# Reading a minibinder interface on a bacterial lipoyl-binding protein

The surface this binder covers combines exposed charges, nonpolar side chains and accessible backbone. It belongs to a bacterial lipoyl-binding domain-containing protein and faces the second and third helices of the 73-residue minibinder.

Target sequence: MTTVRGCNLPEDVFYLIEKHVWAKPVDGGSVRVGMTAVAAKLSGGKLAAVTIRKKNLGQPVAQGKSVATVESSKYVGPVVSPVSGTLLRGNDKLEADPNLAVTDPYGEGWIAEIQASAWDAEKGGLATGSDGIAKYQAKLEADGISCE

Starting binder: GPPLNLTEEHLEELKKKVSDFDEDEKEAMEKAVKRVQKNPDEWREIITNFFLFIGRTIKLEKVLEFFERVRRQ

Co-folded model of the target and the binder:
């Protein structure tokens, strides 16, 4: 199951729903982070830039704090980390092709990689699986958001 | 449509309404205001989608009321 109100929301990532970001553990013990298809829709669906916060590279970031900025012709907004940890790197592919974050937000469009400092403690506060998708659907309905 | 005339007093009032935003959110809000000034007919869409994007939906109604008031002046 992956589509709610026209928005792709896979069950195999962990969401910080209110901020429209996702986290996914990857091989090597780090966590990849990106914006969801909902954030892509709200940004206008075409990005001019996705820019890592360079001052935070190699530094600890707290859950909910900005790791990147997305920019379109009419909108700009921070992408926050769903987890606490060290900001290891941004996705260099987005420098040349920011719209990967729109066309493949959960795959090649990942935005930041975090060495999570408290993954086991923090993941319980994130939404995932079919229950997480139901919670996201309720949020979309409450806010009047559709990707259709 | 008519231009959106944001005086320094309007900007200070807006800053008070979003005083609990963090540094990055405040910077992004300043950029959103500039986009509204360049696209006054689209101000509601720009502000609404911005607040939804950053997850600040509780404050959205009061900020929309602010922009409605400024537009009527």
């Amino acid at each position: 199951m992956t589509t709610v109100r026209g928005c792709n929301l896979p069950e195999d990532v962990f969401y910080l729903i209110e901020k429209h970001v996702w986290a996914k553990p990857v091989d090597g013990g780090s966590v990849r982070v990106g914006m969801t298809a909902v954030a892509a829709k709200l940004s206008g669906g075409k990005l001019a830039a996705v820019t890592i916060r360079k001052k935070n590279l190699g530094q600890p970031v707290a859950q909910g704090k900005s790791v990147a900025t997305v920019e379109s012709s009419k909108y700009v907004g921070p992408v926050v980390s769903p987890v606490s940890g060290t900001l290891l790197r941004g996705n260099d592919k987005l420098e040349a092709d920011p719209n990967l974050a729109v066309t493949d937000p959960y795959g090649e469009g990942w935005i930041a990689e975090i060495q999570a400092s408290a993954w086991d403690a923090e993941k319980g506060g994130l939404a995932t699986g079919s229950d997480g998708i139901a919670k996201y659907q309720a949020k979309l309905e409450a806010d009047g958001i559709s990707c259709e | 449509g008519p231009p959106l005339n944001l005086t320094e007093e309007h900007l200070e009032e807006l800053k008070k309404k979003v005083s609990d935003f963090d540094e990055d959110e405040k910077e992004a809000m300043e950029k959103a205001v500039k986009r509204v000034q360049k696209n006054p007919d689209e101000w509601r869409e720009i502000i609404t989608n911005f607040f939804l994007f950053i997850g600040r939906t509780i404050k959205l109604e009061k900020v929309l009321e602010f922009f409605e008031r400024v537009r009527r002046q």

All complexes here are computer models, so every binding outcome is a prediction rather than a measurement. Each mutant is built from and compared with the baseline, the best design so far. Edits always refer to the binder.

## A28Q

Q: What happens when Ala28 in helix 2 becomes glutamine?

A: The edit is predicted to diminish binding and is dropped. Alanine only grazes target Val76, Gly77 and Pro78, whereas glutamine presses against them. A polar amide may be poorly suited to this snug, nonpolar spot.

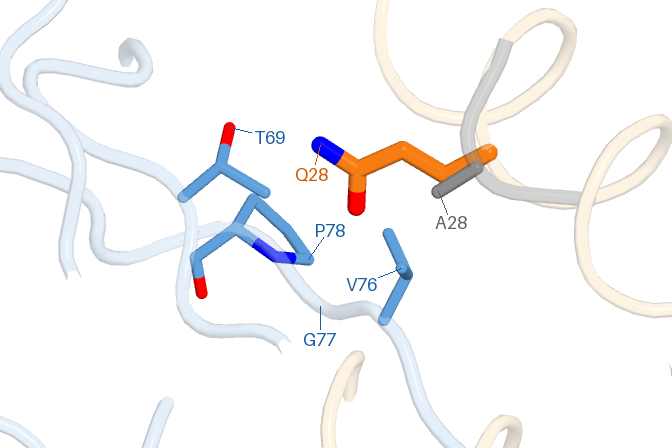
A28Q beside target Val76, Gly77 and Pro78, with the old side chain gray, the new one orange and target residues blue. Each close-up shows one of several predicted models, with close polar atoms joined by dashes; the text counts only contacts that most of the models share.

## K31R

Q: Does arginine differ from lysine at helix 2 position 31?

A: Predicted binding is essentially unchanged, so the baseline stays. Both long, positive side chains rest against target Val76.

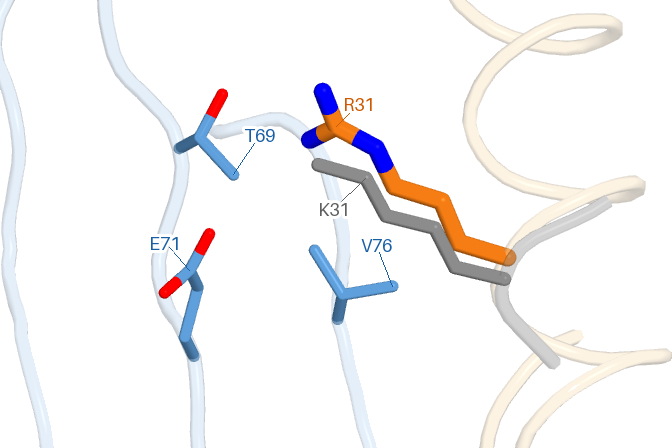
K31R near target Thr69, Glu71 and Val76.

## T57K

Q: How does lysine fare in place of Thr57 in helix 4?

A: It is predicted to boost binding, and T57K enters the baseline. Threonine hardly reaches target Lys139 and Asp143. Lysine lies against Asp143, forms a salt bridge with it and hydrogen-bonds to the target's Ala142 backbone, so reach and positive charge probably both help. Elsewhere, binder Lys31 gains a salt bridge to target Glu71.

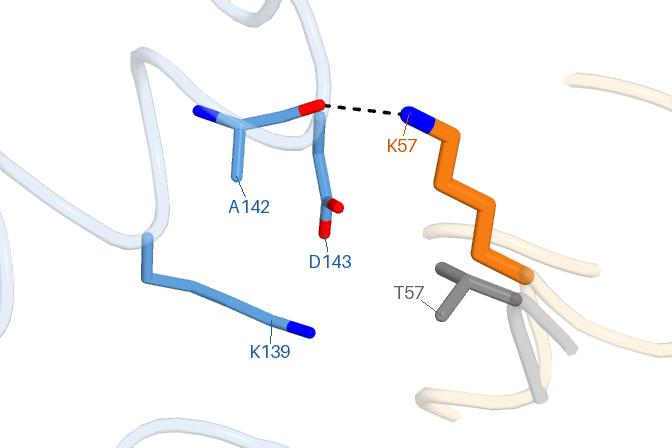
T57K near target Lys139, Ala142 and Asp143.

## F53L

Q: What follows from replacing Phe53 in helix 3 with leucine?

A: Predicted binding holds roughly steady, and phenylalanine stays. Leucine keeps contact with target Ala39 and Leu42 while trading Val70 and Gly77 for Ser43 and Tyr75. This largely nonpolar patch apparently accepts either hydrophobic shape.

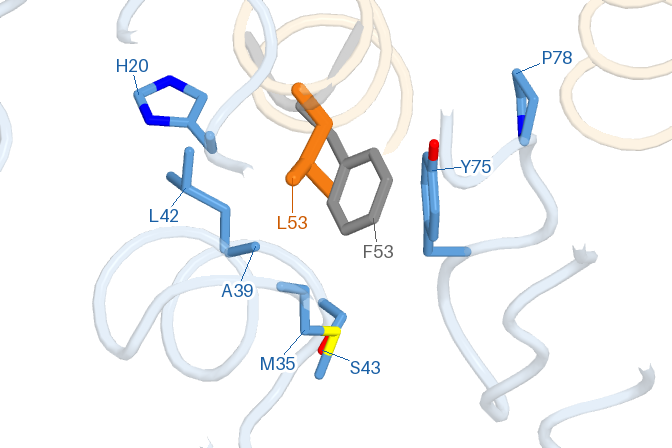
F53L among target Ala39, Leu42, Ser43 and Tyr75.

## L52I

Q: What if Leu52 in helix 3 becomes its isomer, isoleucine?

A: The swap is predicted to diminish binding sharply and is discarded. Leucine nestles against target Leu42, Asp143 and Ile145, and its backbone hydrogen-bonds to target His20. Isoleucine branches closer to the backbone, which may spoil that fit, but the mutant yields no reliable bound model to inspect.

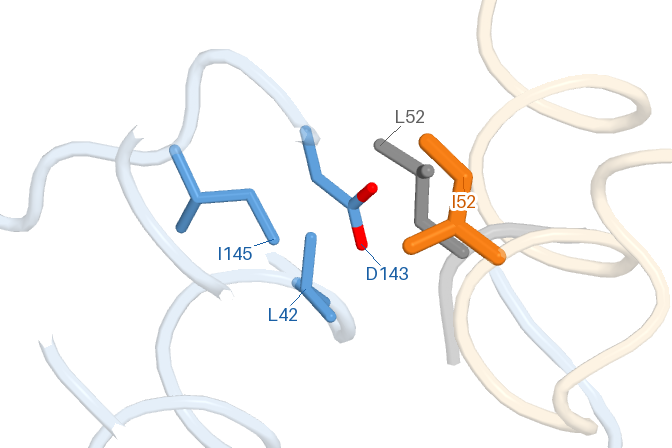
L52I near target Leu42, Asp143 and Ile145.

## E42K

Q: What does reversing the charge of loop residue Glu42 do?

A: It is predicted to diminish binding greatly, so glutamate remains. Glutamate lies against target Lys74 and forms a salt bridge with it. Lysine puts positive beside positive, probably turning attraction into repulsion.

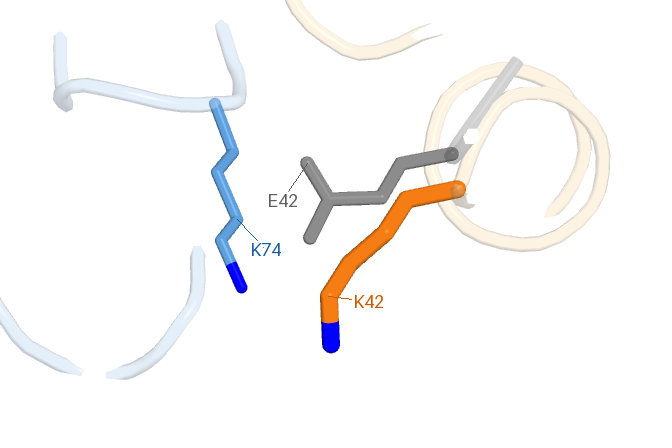
E42K beside target Lys74.

## A32Q

Q: How does glutamine do in place of Ala32 in helix 2?

A: This edit is predicted to boost binding and joins the baseline. Alanine just brushes target Val76. Glutamine packs against target Tyr75 and Val76 and hydrogen-bonds to the backbone of Lys74 and Val76. Its amide finds polar partners here, which may explain the contrast with position 28.

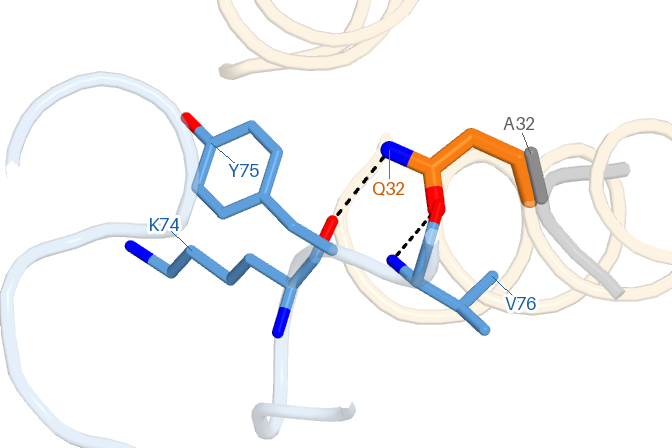
A32Q beside target Lys74, Tyr75 and Val76.

## E25L/L52I/F53D

Q: What happens when Glu25 in helix 2 changes together with Leu52 and Phe53 in helix 3?

A: The trio is predicted to diminish binding severely and is set aside. No dependable bound arrangement emerges. Chemically, E25L removes the charge that pairs with target Lys19, and F53D brings a charge to a largely nonpolar patch. Since L52I already fared badly alone, the effects of the other edits cannot be separated out.

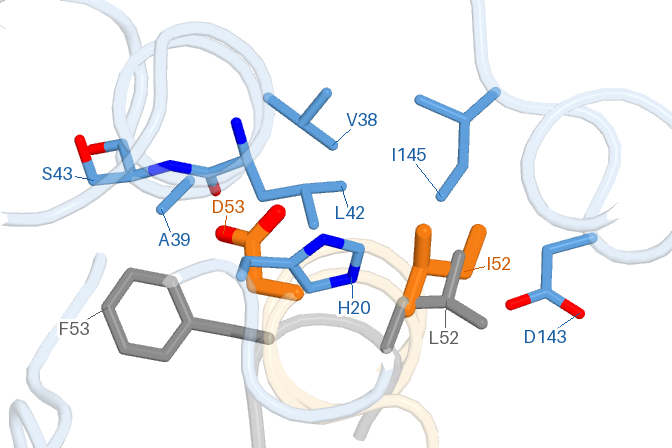
F53D and L52I near target Ala39, Leu42 and Ile145, with the mutant laid onto the earlier design's pose.

## Q32D

Q: What is the effect of aspartate at helix 2 position 32?

A: It is predicted to diminish binding steeply, so Gln32 stays. Aspartate still touches target Tyr75 and Val76 and bonds to the Val76 backbone, but the hydrogen bond to the Lys74 backbone disappears. Binder Arg35 also loses its packing along this stretch. Glutamine's length and ability to donate hydrogen bonds probably matter.

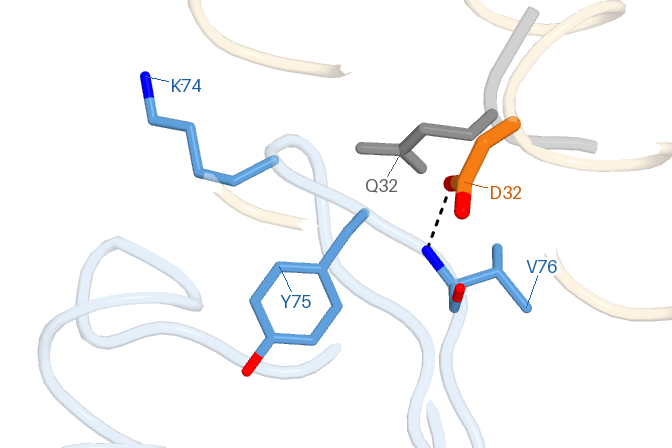
Q32D beside target Lys74, Tyr75 and Val76.

## I54Y

Q: How does tyrosine compare with Ile54 in helix 3?

A: Tyrosine is predicted to diminish binding considerably and is not kept. It preserves the backbone hydrogen bond to target Lys19 and the packing against Pro78, and also touches Gly77. The bulky ring may disturb the fit, although the contacts do not clearly explain so large a loss.

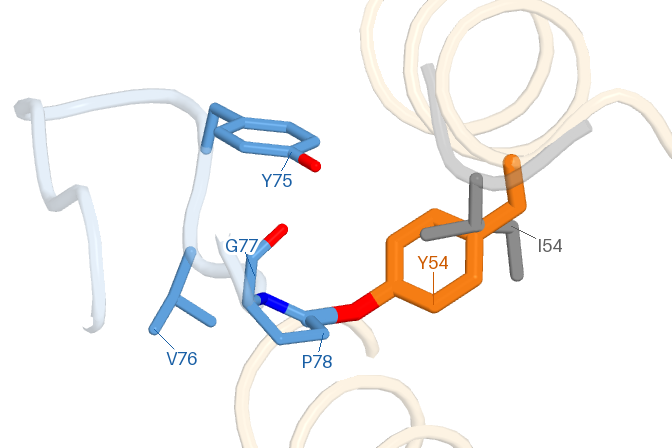
I54Y near target Tyr75, Val76, Gly77 and Pro78.

## E42W

Q: What does tryptophan do at loop position 42?

A: It is predicted to diminish binding heavily, leaving the baseline as it is. The ring still leans on target Lys74, but the salt bridge is gone. Together with E42K, this suggests that the negative charge itself is valuable.

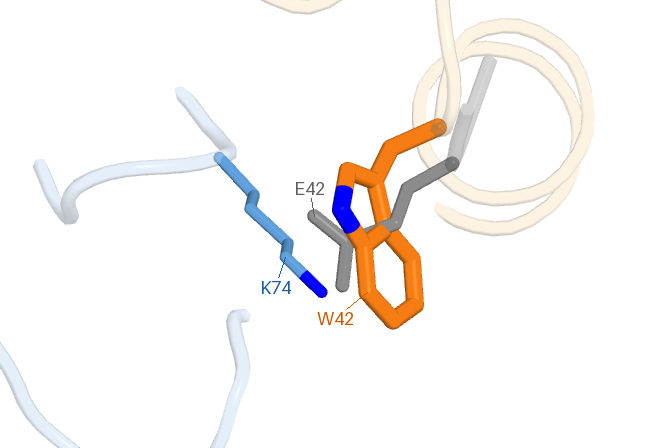
E42W beside target Lys74.

## L52I with Gln32 present

Q: How does isoleucine at position 52 fare now that the baseline carries A32Q?

A: Again it is predicted to diminish binding sharply, and leucine stays. This time the model shows isoleucine touching target Leu42 and Ile145 but losing both the Asp143 contact and the backbone hydrogen bond to His20. Leucine's shape seems to help seat the binder's main chain.

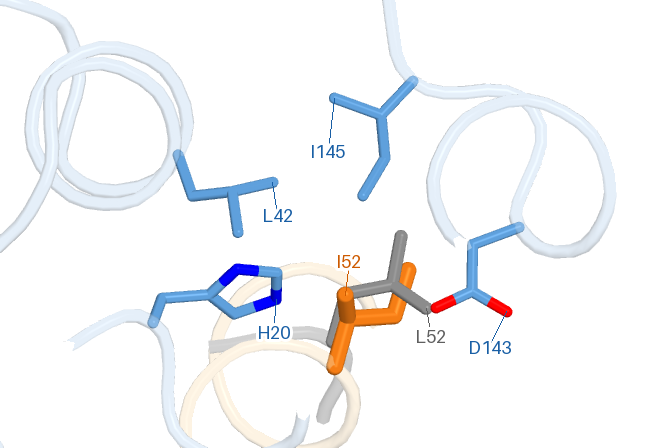
L52I near target His20, Leu42, Asp143 and Ile145.

## E25M

Q: What if Glu25 in helix 2 becomes methionine?

A: The change is predicted to diminish binding greatly and is dropped. Glutamate forms a salt bridge with target Lys19, whereas neutral methionine only skims Lys19 and Pro78. The likely cost is a charge pair lost with little packing in return.

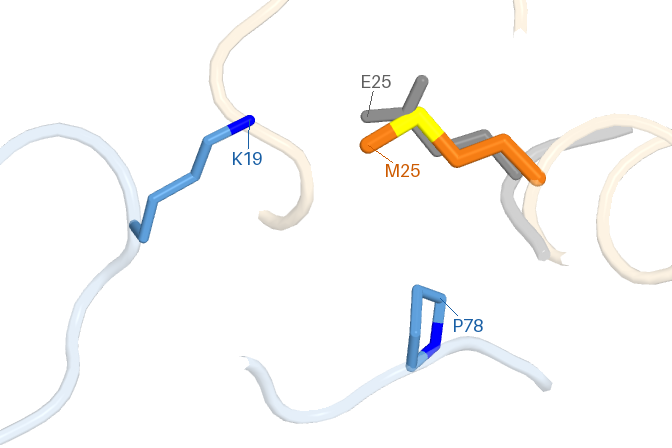
E25M near target Lys19 and Pro78.

## H10D/K31R/R35K

Q: What comes of editing His10 in helix 1 along with Lys31 and Arg35 in helix 2?

A: Together they are predicted to boost binding, and all three enter the baseline. Position 10 has no lasting target contact before or after. Arg31 keeps lysine's contacts with target Glu71 and Val76. Lys35 preserves arginine's hydrogen bonds to the target's Ser72 and Ser73 backbone and its packing along Lys74 to Val76, and adds a salt bridge to Glu71. That pairing may help, but no edit can be credited individually.

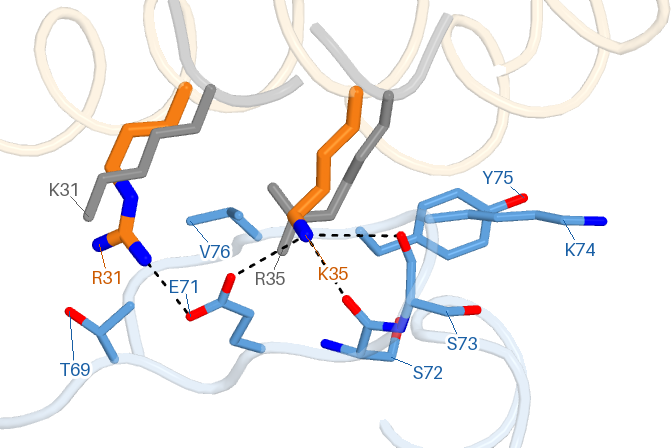
R35K and K31R beside the target stretch from Glu71 to Val76.

## G55R

Q: What happens when loop residue Gly55 becomes arginine?

A: Arginine is predicted to diminish binding drastically, so glycine stays. Glycine makes only glancing contact with target Glu18, and the mutant gives no trustworthy bound model. Perhaps the turn after helix 3 needs glycine's backbone freedom or lacks room for a long side chain.

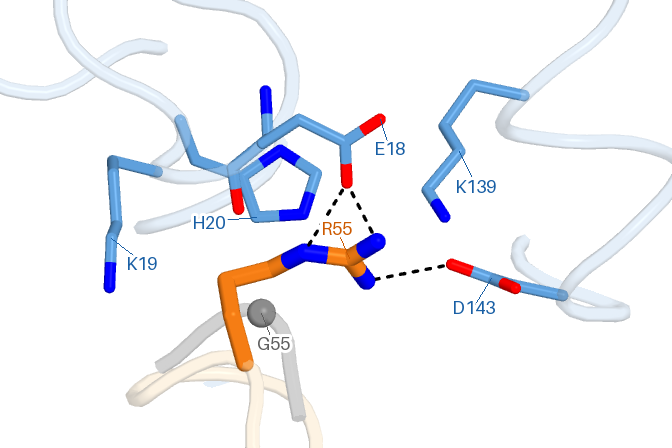
G55R near target Glu18, Lys19 and His20.

## I54E

Q: How does glutamate fare at helix 3 position 54?

A: It is predicted to diminish binding strongly and is discarded. Glutamate keeps the backbone bond to target Lys19 and the Pro78 contact, and adds a hydrogen bond to Tyr75. However, binder Lys35 loses its packing against target Lys74 and Tyr75. Taken with I54Y, this suggests a preference for a compact, nonpolar side chain.

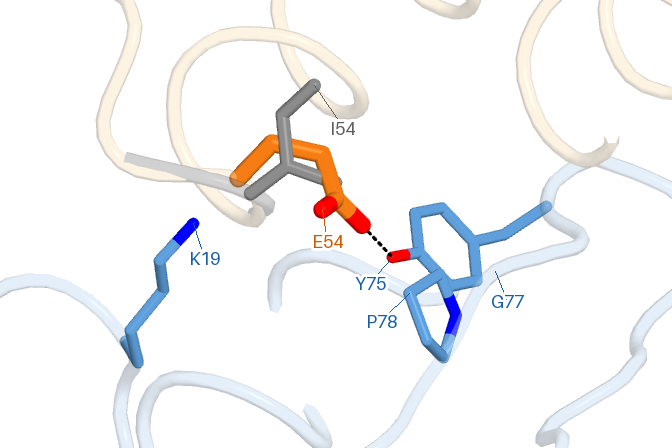
I54E near target Lys19, Tyr75, Gly77 and Pro78.

## K57I

Q: What does isoleucine do in place of Lys57 in helix 4?

A: It is predicted to diminish binding substantially, so lysine remains. The salt bridge to target Asp143 and the hydrogen bond to the Ala142 backbone vanish. Like the original threonine, isoleucine scarcely reaches the target, supporting a need for length and positive charge.

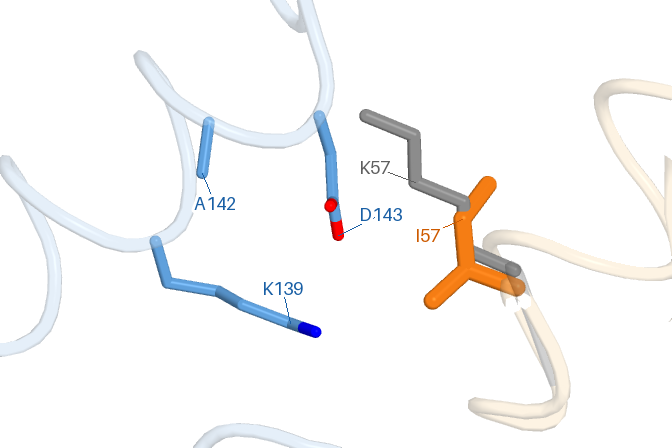
K57I near target Lys139, Ala142 and Asp143.

## The resulting design

The best design carries H10D/K31R/A32Q/R35K/T57K. Its interface is modeled with confidence, and it is predicted to bind far better than the starting binder.

Final binder: GPPLNLTEEDLEELKKKVSDFDEDEKEAMERQVKKVQKNPDEWREIITNFFLFIGRKIKLEKVLEFFERVRRQ

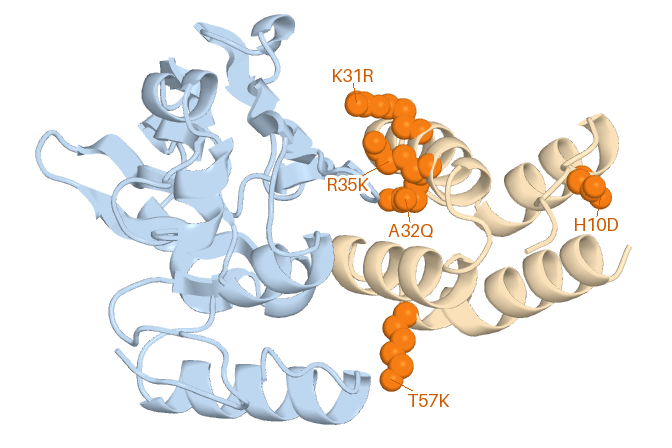
The whole final complex, with the target pale blue, the binder pale orange and side chains that differ from the start as orange spheres.

## What this target wants

The predictions favor a hydrophobic center on binder helix 3: leucine at 52 against target Leu42 and Ile145, phenylalanine or leucine at 53, and isoleucine at 54 against target Pro78. Backbone hydrogen bonds to target Lys19 and His20 accompany this packing.

Around that center, they favor matched charges: binder Glu25 with target Lys19, binder Glu42 with target Lys74, binder Lys57 with target Asp143, and positive side chains at binder positions 31 and 35 near target Glu71. Binder Gln32 supplies hydrogen bonds to the target's exposed backbone.

In the binder, the models argue against replacing small Ala28 or Gly55 with long side chains, isoleucine at 52, aspartate at 32, a bulky or charged residue at 54, and giving up the charges at 25, 42 or 57.